The target was the radical SAM C-terminal extension domain-containing protein from Draconibacterium halophilum, possibly just one domain of it. The site in question combined strands, loops and helices.

Target sequence: MDAINATAKRGIYTGAHLILGLPGESRETILAHADKMNELPITALKLHQLQLVKGTIMAKQMKTNPEWFQFYTADEYIDLTVDFIERLSPDIAIERFVSQSPKDLLISPDWGLKNFEFVAKVEKRLEERGTWQGKLRAKNE

The binder was an antibody Fv with a heavy chain (HC) and a light chain (LC), each numbered sequentially. Its starting form could not be placed on the target with confidence.

Starting design: VH: EVQLVESGGGLVQPGGSLRLSCAASEFTFEYIEISWVRQAPGKGLEWVSVIYLVGQKRYADSVKGRFTISRDSSKNTLYLQMNSLRAEDTAVYYCARDDDDDDKEYWGQGTLVTVSS VL: DIQMTQPPSPLFASVGDRVTITCRASQSIFNLLAWYQQKPGKAPKLLIYKASTLDSGVPSRFSGSGSETEFTLTISSLQPDDFATYYCQQQISGLWTFGQGTKVEIK

A model of the two together, with the target as the first chain:
Amino acid sequence: MDAINATAKRGIYTGAHLILGLPGESRETILAHADKMNELPITALKLHQLQLVKGTIMAKQMKTNPEWFQFYTADEYIDLTVDFIERLSPDIAIERFVSQSPKDLLISPDWGLKNFEFVAKVEKRLEERGTWQGKLRAKNE
Amino acid sequence: EVQLVESGGGLVQPGGSLRLSCAASEFTFEYIEISWVRQAPGKGLEWVSVIYLVGQKRYADSVKGRFTISRDSSKNTLYLQMNSLRAEDTAVYYCARDDDDDDKEYWGQGTLVTVSS
Amino acid sequence: DIQMTQPPSPLFASVGDRVTITCRASQSIFNLLAWYQQKPGKAPKLLIYKASTLDSGVPSRFSGSGSETEFTLTISSLQPDDFATYYCQQQISGLWTFGQGTKVEIK
């Protein structure tokens, strides 16, 4: 998703929306987005998972090029999220970890979790791994 | 149905302290974004403070250093500790939340704080 | 910090008038703008979010438009129940900033 990044490049800063795991992004590329967010003068961030929704261009692309898409289980996405926020500055507040789509329109992923339930699982995983937001932040000296 | 109820307002002298509470029925405050907003008599709405999903906090410049937002998930209650109160802090204080699941914002009915000698 | 500016109050109008209220943001907020209605002694009521989406139960005479820095709330035919104060609010990044309000009063 490039609209949020393009806006940030123009110096329009107060918050950002970021999709973790656009089609074709490696795990390394996804995690490197945290370093980019840390360089921006943003105060808050909304995270979104990649969602396949009926009637979208992306849903059509999935039918013709399914190999472009990777969807996570909830557990896998929780780990990706923890890896991402370990690199994210603690000065950036997280306003959202996941998005919701209408259940009858959502093709994938459907984890059966409300947003607060997902956040609780992320917090538990942070505790289990002995980690926290910003622990692995890349430092510019 | 979600309901937010503020309490703890009252009359206090300048330099005094008050602690406001915001309680929800049928809903947990843990892992949600929720704010305090105030309105002085005859004036507009002024954002005061927010607590984010995992406990990060922000304050308006007018209250920074004097007010502290917090929540107690075991009591399902949001607090605003107000210290070093000034006459300018006289207002109706609302708690308000954004419900990520339905994209709606919910407001309480407000509690009046009067700072006067 | 993002500043939200509304025109000076009051705005005088009669029942049946088309009423337009503007709101300017000091920097782009995309379409992340809400409109609230407030009557004396009541909590604010959400009318419009994401600049143009009506909240559930809001009469269709209300509409919103605009993006980036310039936004408009329109009441197509003012009703007696619509005399109130209207606030715009930016919703980018969860920091809530309100305009100073525009009061619609009987002409």

All structures and outcomes here came from computation, and none was measured in the lab.

## Mutant 1: HC Q56N

HC Q56N, in CDR-H2, ranked worse than the starting design. Asparagine keeps glutamine's amide on a shorter side chain, but neither design had a reliable pose, so contacts could not explain the difference.

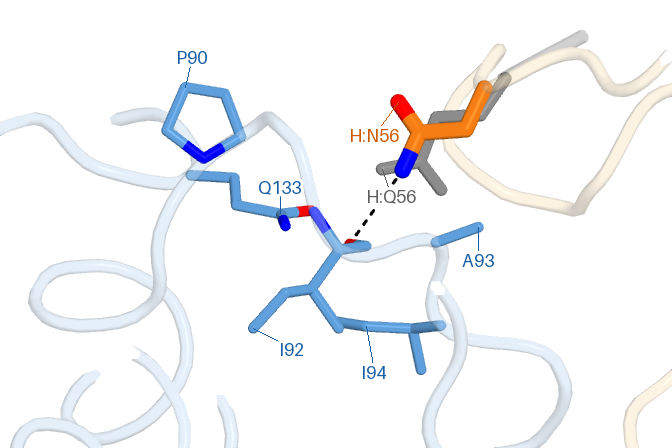
HC Q56N near target Pro90, Ile92, Ala93, Ile94 and Gln133, with the old side chain in gray, the new one in orange and target residues in blue. Throughout, dashed lines are the polar contacts of just the one model drawn; the discussion ignores those that don't recur across predictions.

## Mutant 2: LC L95I

LC L95I, in CDR-L3, made a better predicted binder and became the running best. The Fv now had a credible pose, although LC Ile95 made no consistent contact with the target. Moving the branch closer to the backbone may have helped indirectly by shaping the loop.

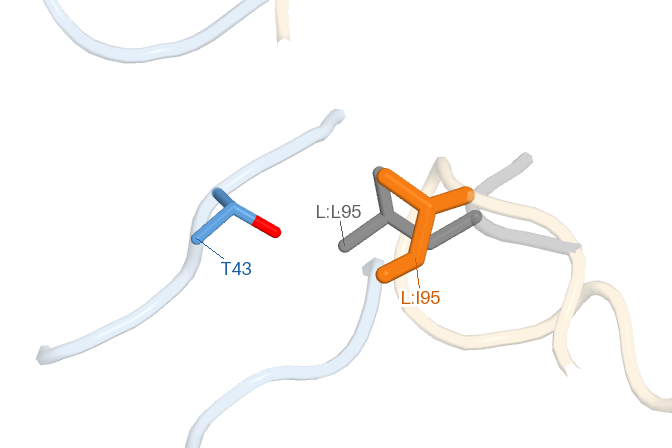
LC L95I with target Thr43.

## Mutant 3: HC Y31V + LC G94L

With HC Y31V + LC G94L, predicted affinity fell sharply. HC Tyr31 in CDR-H1 had rested against the target's helical Val119, Ala120 and Glu123, while LC Gly94 in CDR-L3 had grazed target Ala44 and Glu95. The mutant had no dependable pose. Lost ring packing or crowding at the former glycine could have been responsible.

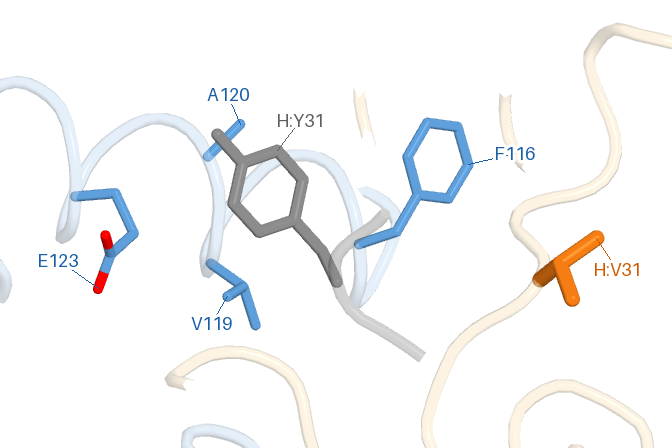
HC Y31V laid onto the earlier design's pose, with target Phe116, Val119, Ala120 and Glu123.

## Mutant 4: LC I92E

Predicted binding was stronger with LC I92E, which was carried forward. In CDR-L3, isoleucine had only brushed target Gly15, whereas glutamate hydrogen-bonded to target His17, suggesting that this strand suited a polar partner. Elsewhere, HC Tyr31 gained packing on target Phe116, and target Tyr13 picked up packing from HC Trp47 and a hydrogen bond from HC Lys64.

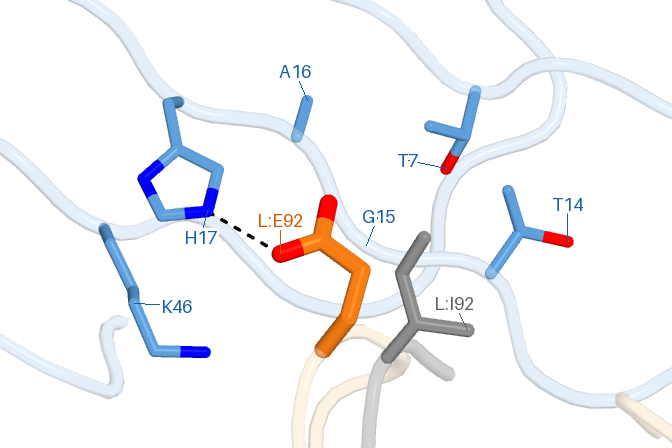
LC I92E with target Thr7, Thr14, Gly15, Ala16, His17 and Lys46.

## Mutant 5: HC V54A + R58H

HC V54A + R58H, both in CDR-H2, ranked far worse. HC Val54 had packed against target Phe97 and Glu123. HC Arg58 had lain against target Tyr13 and hydrogen-bonded to the backbone of Thr43 and Asp91. Both replacements were shorter, and the pose became uncertain, though the blame could not be assigned to either alone.

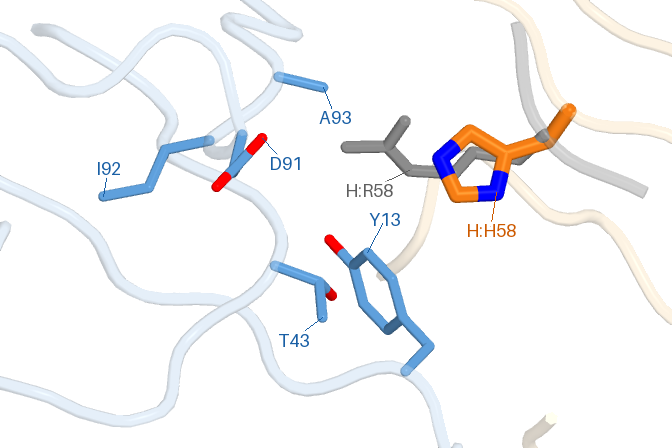
HC R58H with target Tyr13, Thr43, Asp91, Ile92 and Ala93.

## Mutant 6: HC R58K + LC L32T

HC R58K + LC L32T left predicted affinity about level, and neither was kept. Lysine, long and positive like arginine, preserved the contacts with target Tyr13 and Asp91 but not Thr43. In CDR-L1, threonine gave up leucine's faint touch on target His17 and Lys46. Hydrogen bonds from HC Lys64 to target Tyr13 and from the LC Gln91 backbone to target Lys46 also vanished, at no evident net cost.

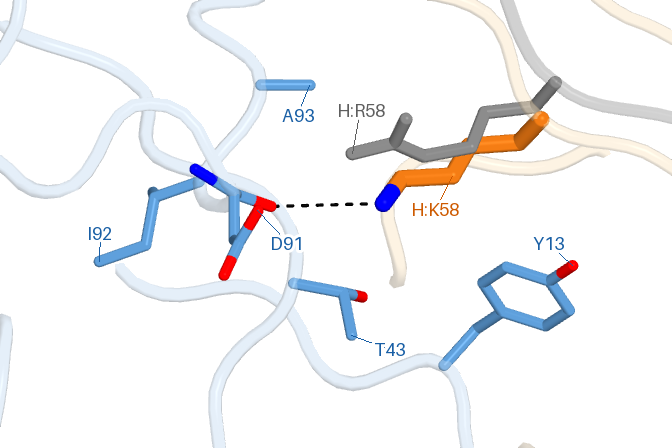
HC R58K with target Tyr13, Thr43, Asp91, Ile92 and Ala93.

## Mutant 7: HC D98E

HC D98E, in CDR-H3, ranked about the same and was set aside. Aspartate had made no lasting target contact. The longer glutamate formed a salt bridge with target Arg96 but also approached the negative Glu95 next door, so attraction and repulsion may have cancelled.

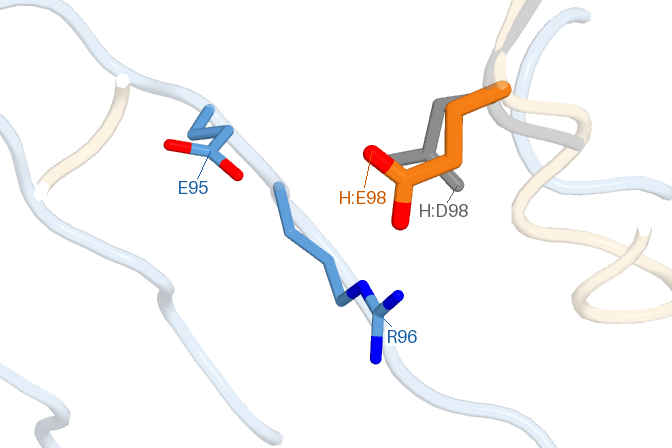
HC D98E with target Glu95 and Arg96.

## Mutant 8: HC I32F

Predicted affinity rose with HC I32F, the new running best. This CDR-H1 position went from skimming target Phe116 to packing against it, plausibly because the larger aromatic side chain filled the gap. That apparently outweighed some costs: HC Glu30 came near the like-charged target Glu123, HC Val54 lost its packing on that residue, and HC Gln56 lost a hydrogen bond to the target's Ile94 backbone.

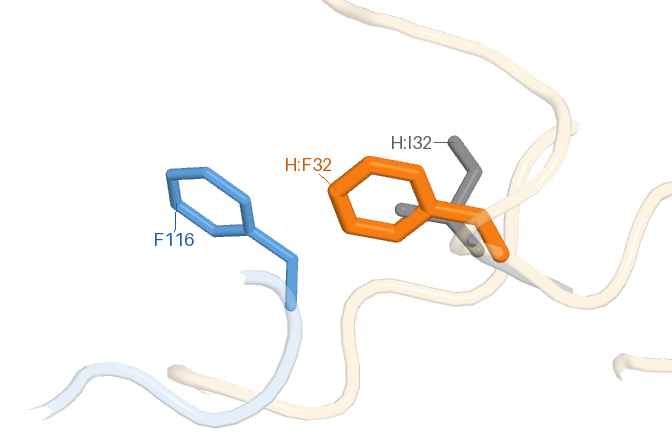
HC I32F with target Phe116.

## Mutant 9: HC T28N + LC E92K

HC T28N + LC E92K was a much poorer predicted binder. HC position 28, in CDR-H1, had no stable target contact before or after. LC Lys92 lost glutamate's hydrogen bond to target His17 and merely grazed Gly15 and Ala16. The LC Gln91 backbone also let go of target Lys46, although LC Leu32 gained packing on target His17. The charge reversal was the likelier cause, but it was not tested alone.

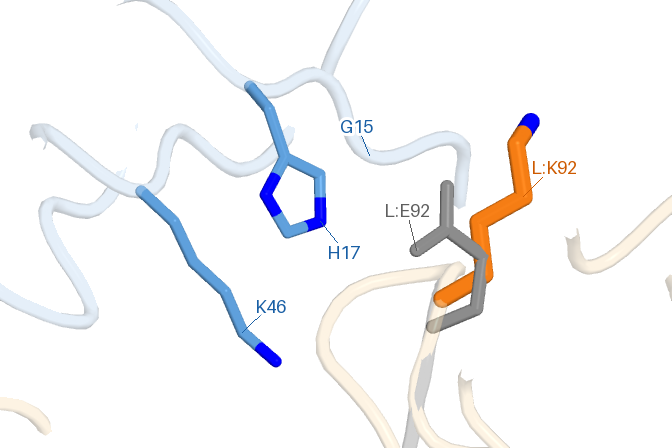
LC E92K with target Gly15, His17 and Lys46.

## Mutant 10: HC E33G

HC E33G, in CDR-H1, made little difference to predicted binding and was not retained. Glutamate had packed on target Glu95 despite their shared charge. Glycine removed both the packing and the repulsion, and HC Asp100 lost its salt bridge to target Arg96. The relief may have roughly balanced the losses.

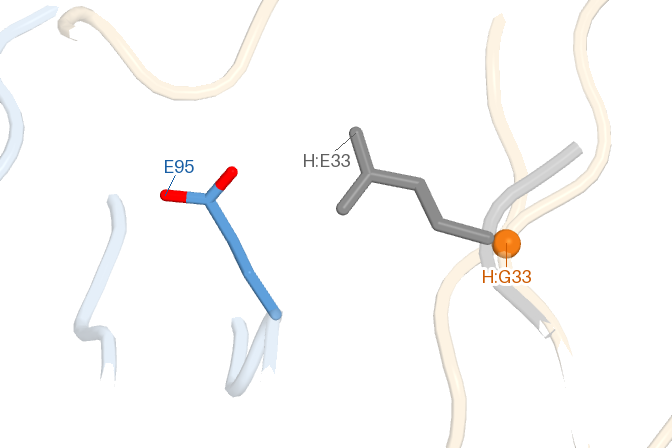
HC E33G with target Glu95.

## Mutant 11: HC L53V

Predicted binding was weaker after HC L53V. In CDR-H2, leucine had spanned target Glu95, Arg96, Phe97 and Val119, while valine reached only Phe97 and Val119. A new hydrogen bond from the LC Glu92 backbone to target Lys46 did not compensate, suggesting that leucine's length mattered as well as its hydrophobicity.

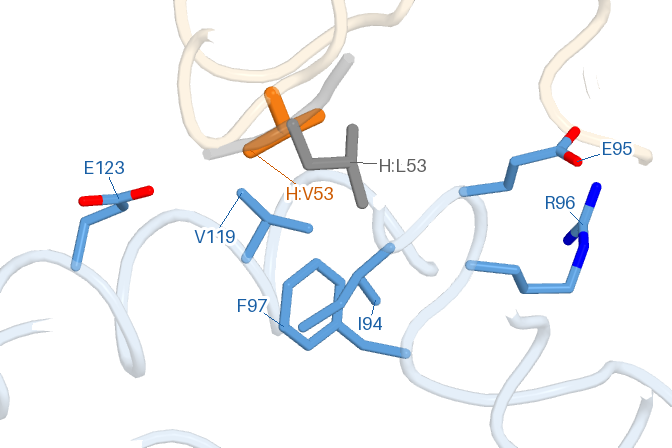
HC L53V with target Ile94, Glu95, Arg96, Phe97, Val119 and Glu123.

## Mutant 12: HC Q56N

HC Q56N, now made on the running best, ranked far worse. Glutamine had hydrogen-bonded to the target backbone at Pro90 and Ile92 and to Gln133, while packing on Ala93. Asparagine kept only the Pro90 and Ala93 contacts, probably because its amide fell short of the others.

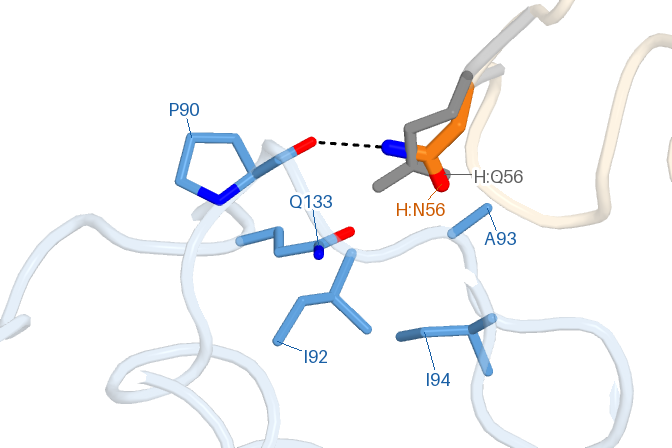
HC Q56N with target Pro90, Ile92, Ala93, Ile94 and Gln133.

## Mutant 13: HC Q56L

HC Q56L caused a large fall in predicted affinity. Leucine still packed on target Ala93, but its side chain could form none of glutamine's hydrogen bonds. HC Trp47 and Leu53 lost packing on target Tyr13 and Arg96, respectively, while HC Arg58 gained some on target Thr43. Together with the asparagine result, this implied a need for both reach and a polar tip.

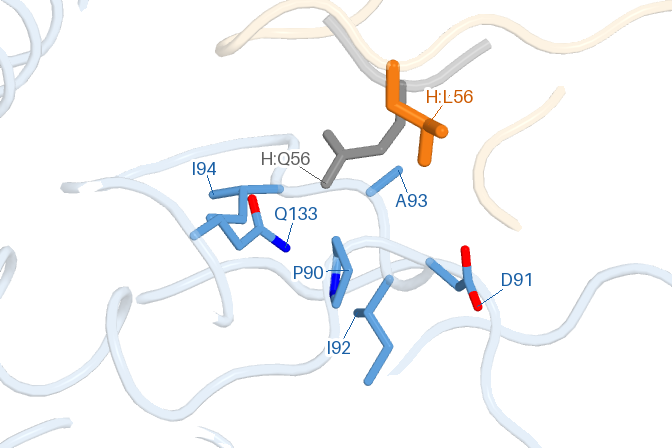
HC Q56L with target Pro90, Asp91, Ile92, Ala93, Ile94 and Gln133.

## Mutant 14: HC Y31N + V54L

HC Y31N + V54L ranked better, and both mutations were carried forward. HC Asn31 kept tyrosine's packing on target Phe116 and Ala120 but left Val119 and Glu123. HC Val54 had by then only lightly touched target Ile94, Phe97 and Gln133, whereas leucine nestled against Ile85, Phe97 and Leu126. Filling that hydrophobic patch was a plausible reason for the gain, though neither mutation was isolated.

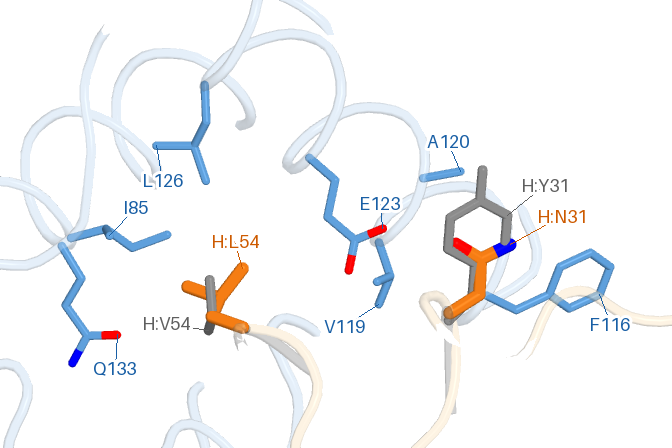
HC Y31N + V54L with target Ile85, Phe116, Val119, Ala120, Glu123, Leu126 and Gln133.

## Mutant 15: LC L32E

With LC L32E, predicted affinity was essentially unchanged, and the running best stood. Glutamate replaced leucine's glancing contact with target His17 and Lys46 by a salt bridge to Lys46. The cost of drawing charged groups out of water may have offset the attraction.

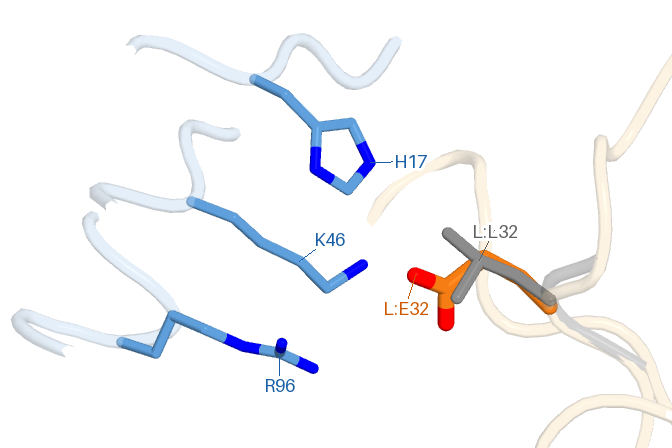
LC L32E with target His17, Lys46 and Arg96.

## What the predictions favor

The best design overall was mutant 14, carrying HC Y31N + I32F + V54L and LC I92E + L95I. It ranked far better than the start and had a confidently modelled interface.

Final design: VH: EVQLVESGGGLVQPGGSLRLSCAASEFTFENFEISWVRQAPGKGLEWVSVIYLLGQKRYADSVKGRFTISRDSSKNTLYLQMNSLRAEDTAVYYCARDDDDDDKEYWGQGTLVTVSS VL: DIQMTQPPSPLFASVGDRVTITCRASQSIFNLLAWYQQKPGKAPKLLIYKASTLDSGVPSRFSGSGSETEFTLTISSLQPDDFATYYCQQQESGIWTFGQGTKVEIK

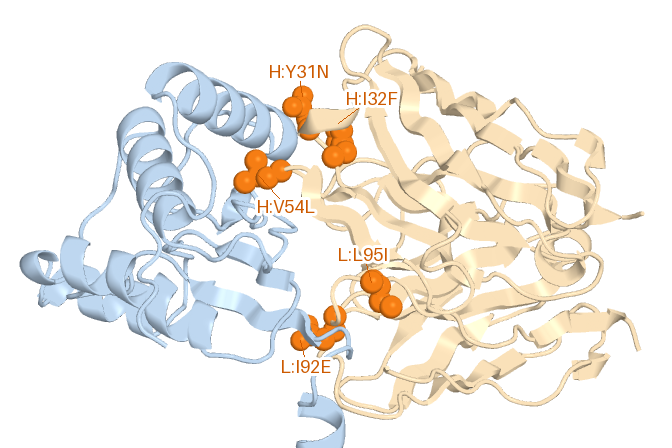
The whole final complex, with the target in pale blue, the binder in pale orange and side chains that differ from the start as orange spheres.

CDR-H2 carried much of that interface. The predictions favored leucine at HC 53, stretching across target Glu95, Arg96, Phe97 and Val119, and glutamine at HC 56, hydrogen-bonding to the target's loop backbone and Gln133. A long, positive side chain at HC 58 and leucine at HC 54 also appeared suitable, although these were only tested in paired mutations.

Beyond that loop, the models preferred an aromatic ring at HC 32 against target Phe116 and glutamate at LC 92 facing target His17. Isoleucine was favored at LC 95, where it ended up packing on target Tyr13 along with HC Trp47, HC Arg58 and LC Ser93.

The predictions argued against shortening HC 53 or 56, removing the amide at HC 56 and, less certainly, putting a positive charge at LC 92. New salt bridges to target Arg96 or Lys46 brought no clear benefit. Above all, they favored close hydrophobic packing and polar side chains long enough to reach their partners.